# Editing a minibinder against a tetratricopeptide repeat protein

The target is the Tetratrico peptide repeat group 5 domain-containing protein from Actinomycetes.

Target sequence: MHKDGIWLEAITLFQAIREGNQPAARRLLDSTAHRDEVFEGLLSMLGIFLRGQQAAELDHFISAAHRAGPPPPFGARPYFPPLG

Starting binder: MTKEERAKESLTEISEIVEKYADAARRELKELDEDEELGEEEIEEKKDAVIEGVVEVLFWAMKKIKKIKKEAKND

Every structure and outcome here was computed by a prediction model, and none was measured.

## Step 1: Y21M/A25W/V57Y/K66N

With Y21M/A25W/V57Y/K66N, the binder was predicted to grip the target worse. In helix 1, the binder's small A25 had rested against target F39. The much larger tryptophan met target L43 and P71 instead, and the binder shifted. Y57 reached target A68 and F80, M21 only grazed the surface, and N66 kept the hydrogen bond to the backbone of target R18. The new contacts brought no net benefit, perhaps because the bulk disturbed the original fit.

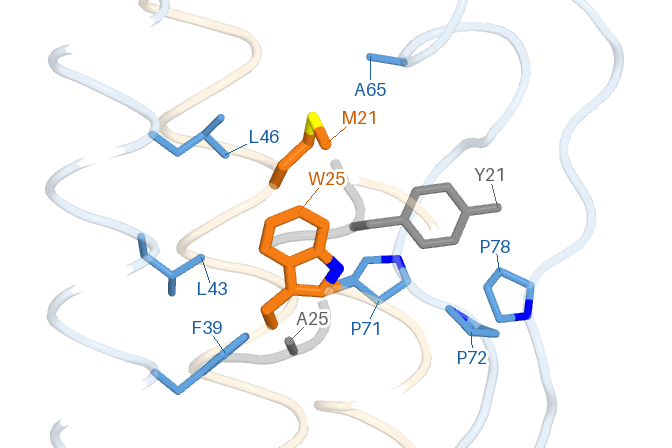
A25W and Y21M near target F39, L43, A65 and P71, with old side chains in gray, new ones in orange and target residues in blue. Each close-up shows one of several predicted models, with close polar atoms joined by dashes; only those that persist from model to model count as bonds in the text.

## Step 2: E13D/S15F/A25F

Predicted affinity after E13D/S15F/A25F was sharply reduced, and the model could not place the binder reliably. In helix 1, E13 had made no lasting contact, S15 had brushed target L50 and Q54, and A25 had sat against target F39. Either new phenylalanine could have crowded the interface. The starting design was kept.

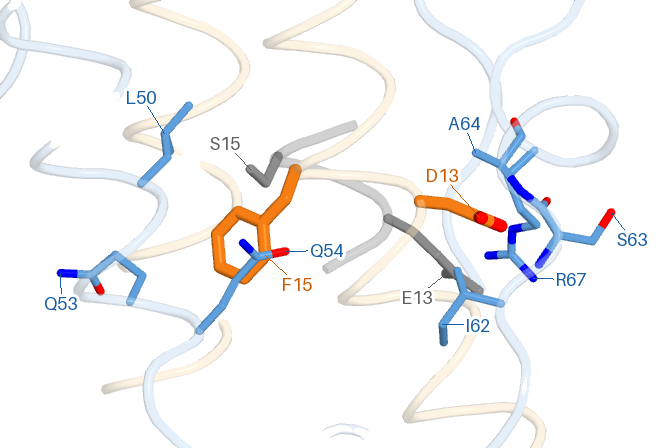
S15F and E13D overlaid on the earlier pose, near target L50, Q53 and Q54.

## Step 3: K46E/M62D

Relative to the starting design, K46E/M62D made the modelled interaction weaker. Binder position 46 stayed clear of the target. M62, in helix 2, had nestled among target F14, I17, R18 and F49, whereas aspartate touched only R18, forming a salt bridge. The binder shifted, its V55 left target I17, and its K66 came near the like-charged R18. In this setting, the salt bridge may not have repaid the lost packing.

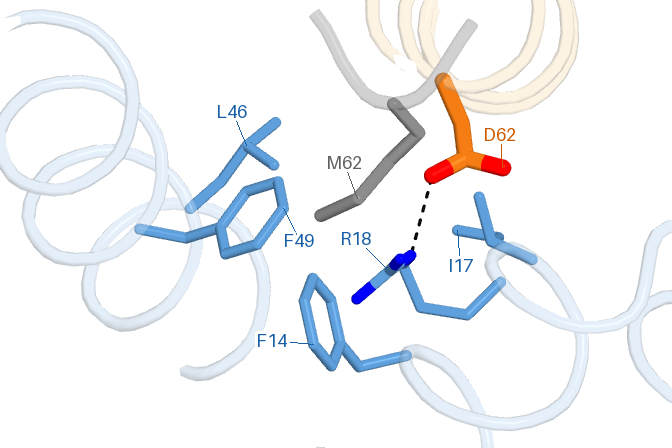
M62D beside target F14, I17, R18 and F49.

## Step 4: E19A/K47R/E56R/F59H

Under E19A/K47R/E56R/F59H, computed affinity went down steeply, leaving no trustworthy pose. The binder's F59, in helix 2, had lain across target A16, I17, G20, N21, Q22 and A25, where a helix gives way to a loop. A smaller, more polar histidine would probably cover that patch poorly. Binder K47 had also paired with target D36, though arginine preserves the charge. E19 and E56 had no regular partners.

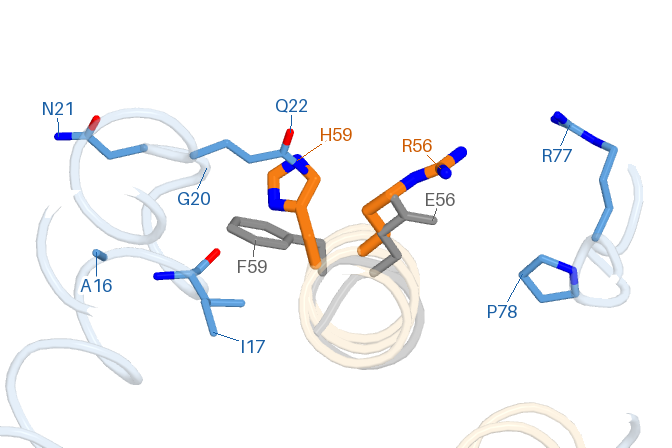
F59H and E56R, with target A16, I17, G20, N21 and Q22.

## Step 5: E13Q/I14F/M62E

Set against the starting design, E13Q/I14F/M62E was far inferior in predicted binding, with no dependable placement. Binder E13 and I14 had not engaged the target, while glutamate at 62 put a charge where methionine had met target F14, I17 and F49. A bulkier residue at 14 might also have upset the binder's own packing, so the cause remained open.

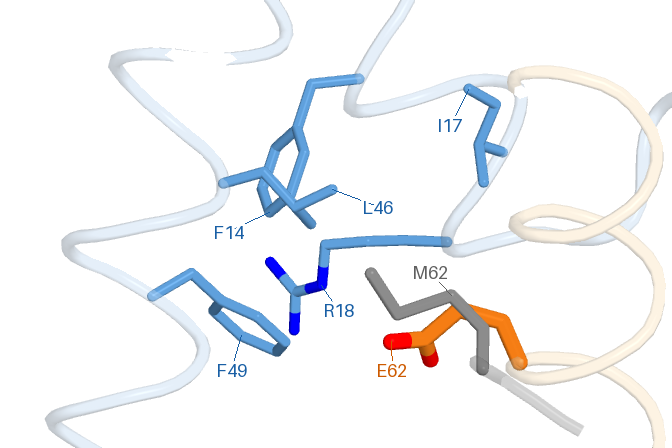
M62E overlaid on the earlier pose, near target F14, I17, R18 and F49.

## Step 6: A25L/E44K/D48Q/L58S

In the model, A25L/E44K/D48Q/L58S appeared to compromise binding severely, and no clear pose emerged. E44K turned the binder's salt-bridge partner for target R35 into a like charge, and D48Q removed another acid near that arginine. L58S put a polar group against target I17, L42 and L46, while A25L added bulk beside target F39. Any of these could have contributed.

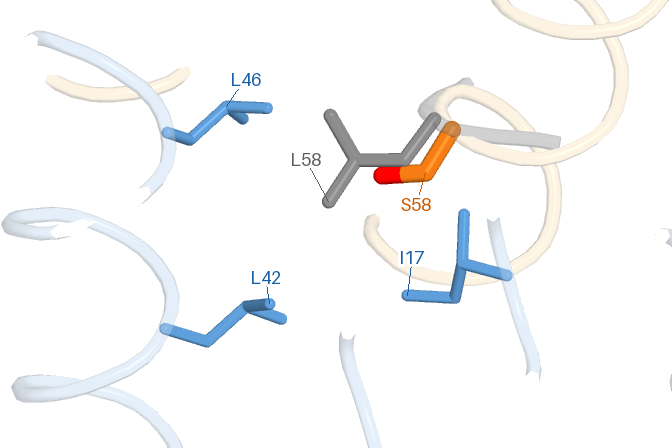
L58S overlaid on the earlier pose, facing target I17, L42 and L46.

## Step 7: T2S/E56K

With T2S/E56K, the binder's predicted grip was about the same. Neither position 2, at the binder's N-terminal tip, nor position 56, in helix 2, held a contact before or after. The pose moved, but even a charge reversal seemed tolerable here. The starting design remained the best so far.

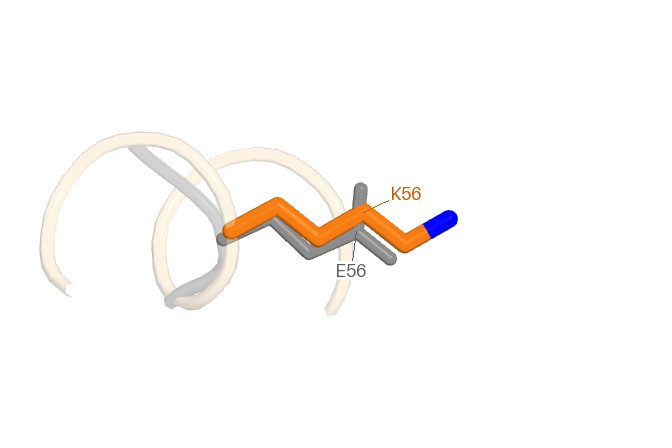
E56K with the old binder overlaid on the new pose and no target residue close enough to draw.

## Step 8: L58Y/I65V

Computed affinity after L58Y/I65V was greatly reduced, and the binder's position became uncertain. Both replacements were in helix 2. I65 had only skimmed target F49, L50 and Q53, making position 58 the likelier cause. Tyrosine may be too large and polar for the space among target I17, L42 and L46.

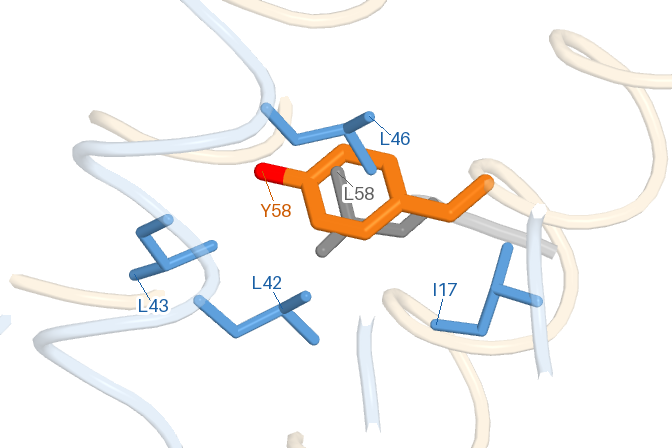
L58Y with target I17, L42, L43 and L46.

## Step 9: E9A/E56K

Relative to the starting design, E9A/E56K made the predicted interaction neither stronger nor weaker. Neither replaced residue had a steady target partner in either design. A shift in pose let binder E19 form a salt bridge with target R51 and binder K69 touch target A55, but the edits were not kept.

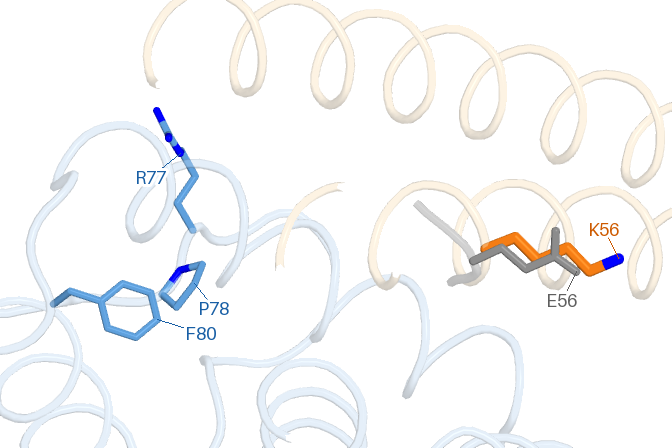
E56K near target R77, P78 and F80.

## Step 10: K8T/A22M

Under K8T/A22M, predicted affinity went down. In helix 1, binder A22 had sat against target L43, and methionine reached target L46 as well. However, the pose shifted and binder V18 lost L46, suggesting that the longer side chain displaced a neighbor. T8 also gave up the lysine's faint contact with target E57 and L58.

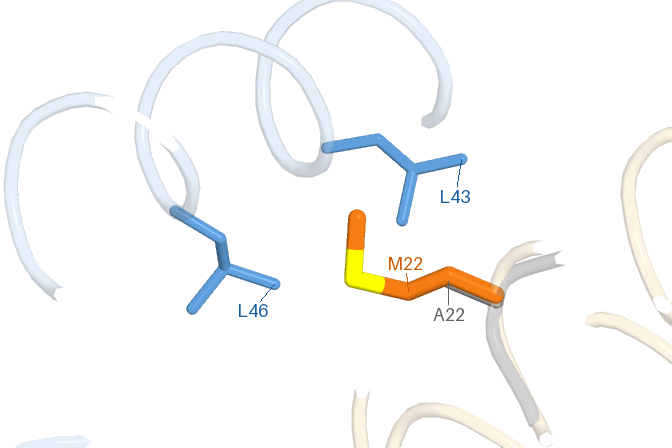
A22M beside target L43 and L46, with the old binder overlaid on the new pose.

## Step 11: T2S/L58A

Set against the starting design, T2S/L58A was superior in modelled binding and became the best design so far. Binder S2 remained away from the target and had been part of a neutral pair in step 7, which points to L58A. Alanine kept target I17 and L46 but let go of L42, and binder V18 left L46 as the pose adjusted. Lost contacts do not explain a gain, but a small, nonpolar residue may have let helix 2 settle more comfortably. That would also fit the poor results with polar serine and bulky tyrosine.

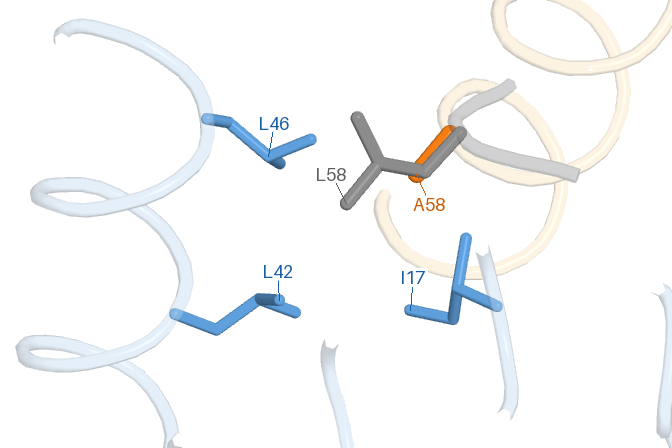
L58A facing target I17, L42 and L46.

## Step 12: K8A/S15A/M62D

In the prediction, K8A/S15A/M62D appeared neutral, and it was not carried forward. Binder K8, by now lying against target E57 and F61, lost most of that contact as alanine, while A15 settled against target Q54. D62 again exchanged hydrophobic packing for a salt bridge to target R18. Gains and losses may have cancelled.

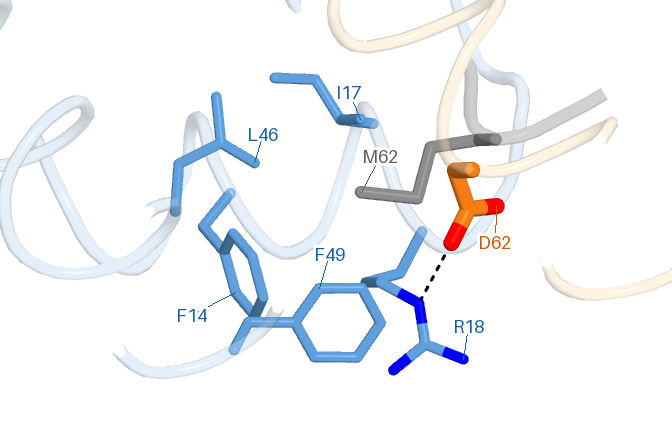
M62D with target F14, I17, R18 and F49.

## Step 13: T12R/E19F/E56K

With T12R/E19F/E56K, the binder was expected to grip better, and this became the best design so far. In helix 1, E19 had lacked a steady partner, but phenylalanine packed against target L50. Covering that leucine with a nonpolar ring is a plausible source of the gain, since R12 lost threonine's hydrogen bond to target Q54 and K56 made no contact. Nearby, binder L11 gained target Q53 as binder K69 lost its hydrogen bond to it.

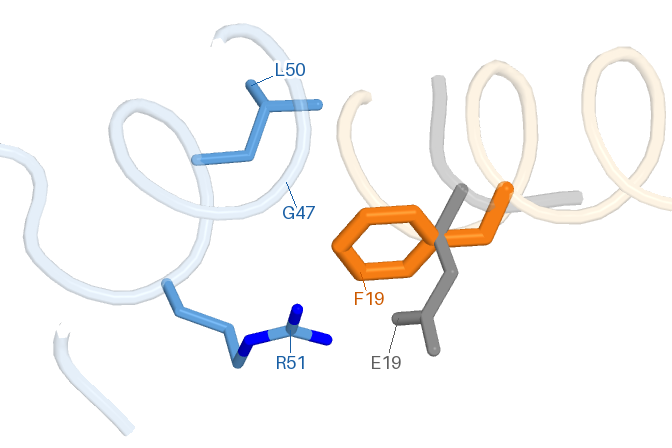
E19F near target G47, L50 and R51.

## Step 14: L11I/F59L/K66M

Predicted affinity after L11I/F59L/K66M was much reduced, with no reliable pose. Leucine lacks the broad, flat face that binder F59 had laid over target A16 through A25. Methionine also could not replace the hydrogen bond from the binder's K66 side chain to the target R18 backbone, and L11I reshaped a contact with target Q53. Their separate effects were unresolved.

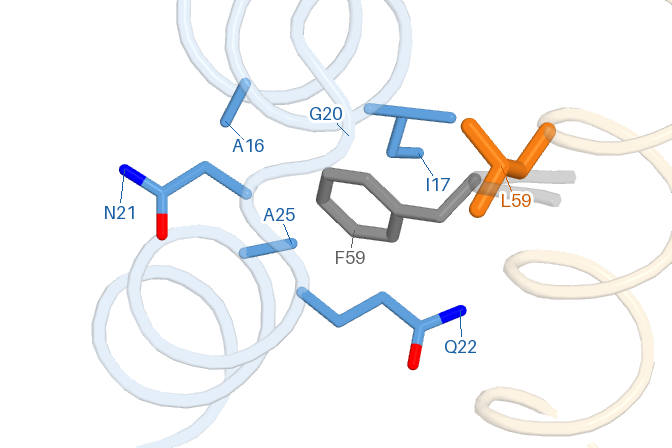
F59L with target A16, I17, G20, N21, Q22 and A25.

## Step 15: L11K/D33L/K47A/F59M

Relative to the best design so far, L11K/D33L/K47A/F59M made the computed interaction far weaker, and the model found no convincing arrangement. D33L removed a binder acid near the like-charged target D36, but K47A removed the salt bridge to that same residue. L11K added charge beside target Q53. Flexible methionine at 59 may have been another poor substitute for the phenyl ring.

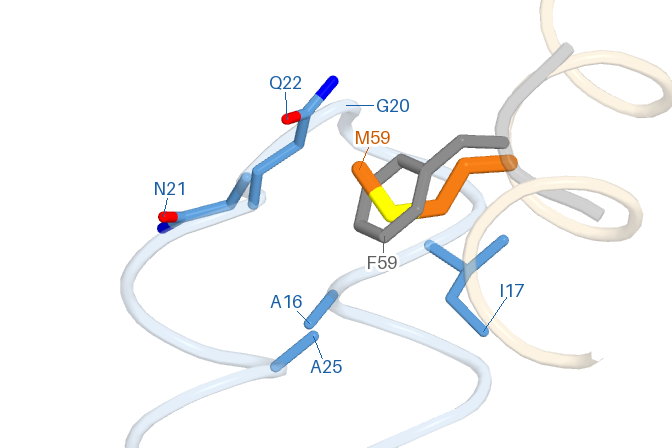
F59M overlaid on the earlier pose, near target A16, I17, G20 and Q22.

## Step 16: S10G/A24S/E52S/M62D

Under S10G/A24S/E52S/M62D, modelled affinity went up, giving a new best design so far. Binder positions 10 and 24 stayed out of contact. In helix 2, E52 no longer held its original salt bridge to target R26, and the shorter serine formed a hydrogen bond there. D62 again paired with target R18. Binder K69 regained target Q53 as L11 released it, although binder D48 and K66 approached like charges at target D30 and R18. M62D had now accompanied a loss, a tie and a gain, so its value probably depended on the surrounding sequence.

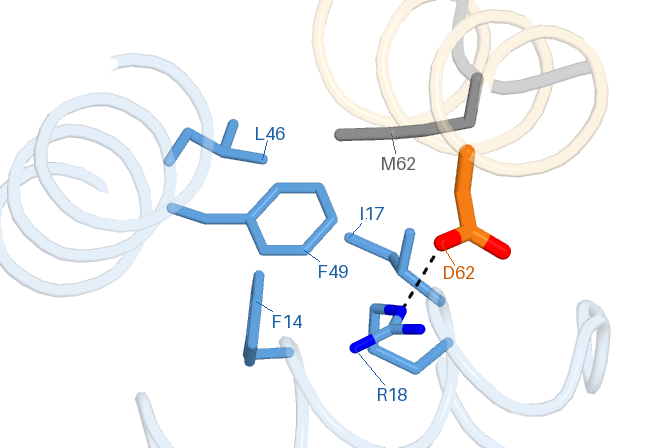
M62D next to target F14, I17, R18 and F49.

## Step 17: G39S/V57I

Set against the best design so far, G39S/V57I was indistinguishable in predicted binding and was not kept. Binder position 39, in the loop between the helices, and position 57, in helix 2, had no consistent target contact before or after, which probably explains the tolerance.

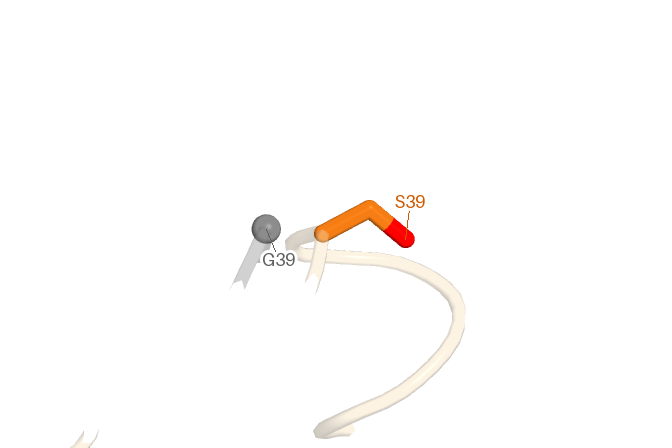
G39S, with no target residue near enough to be shown.

## Step 18: K8H/R26V/K47N/V55F

In the model, K8H/R26V/K47N/V55F appeared to compromise binding heavily, and no credible pose remained. The binder lost the R26 and K47 side chains that had formed salt bridges to target E40 and D36, and K8H altered the contact with target E57. Binder V55 had only lightly touched target I17, A25, L29 and L42, but that need not mean there was room for phenylalanine.

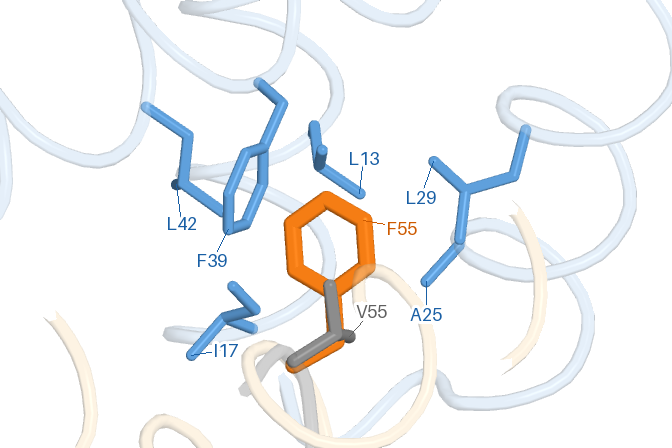
V55F overlaid on the earlier pose, among target I17, A25, L29, F39 and L42.

## The final design

The best design overall came from step 16 and was predicted to bind far better than the start, with a confidently modelled interface. It carried T2S/S10G/T12R/E19F/A24S/E52S/E56K/L58A/M62D.

Final binder: MSKEERAKEGLREISEIVFKYADSARRELKELDEDEELGEEEIEEKKDAVISGVVKVAFWADKKIKKIKKEAKND

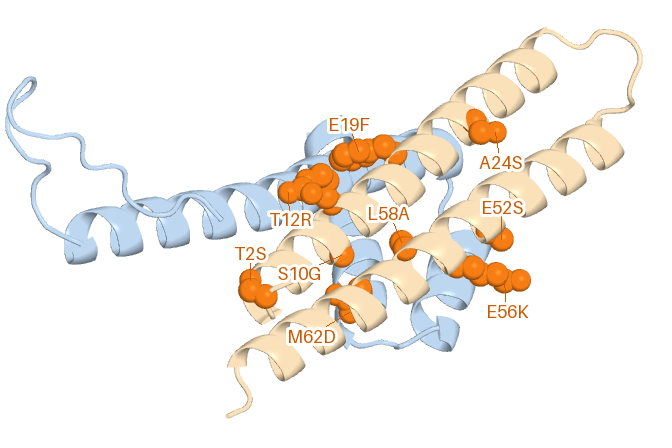
The final complex, with the target in pale blue, the binder in pale orange and side chains that differ from the start as orange spheres.

## What this target wants from a binder

The predictions favor a close, nonpolar fit at the center. Binder A25, L29, I51 and V54 surround target F39, A22 meets target L43, and A58 meets target I17 and L46. Small residues seem best at binder positions 22, 25 and 58. Aromatic rings suit binder position 59, over the target patch from A16 to A25, and position 19, against target G47 and L50 alongside binder V18.

Around that center, the models favor complementary polar groups. Binder R26 and K47 pair with target E40 and D36, while binder E44, D48 and D62 pair with target R35, R26 and R18, respectively. Binder S52, K66 and K69 supply hydrogen bonds to target R26, the R18 backbone and Q53. Aspartate at 62 looks useful only in some sequence contexts.

Because replacements were always made in groups, the cautions are inferences. The predictions argue against enlarging binder positions 22, 25 or 55, putting a polar or bulky residue at 58, replacing F59, or breaking the salt bridges at binder positions 26, 44 and 47.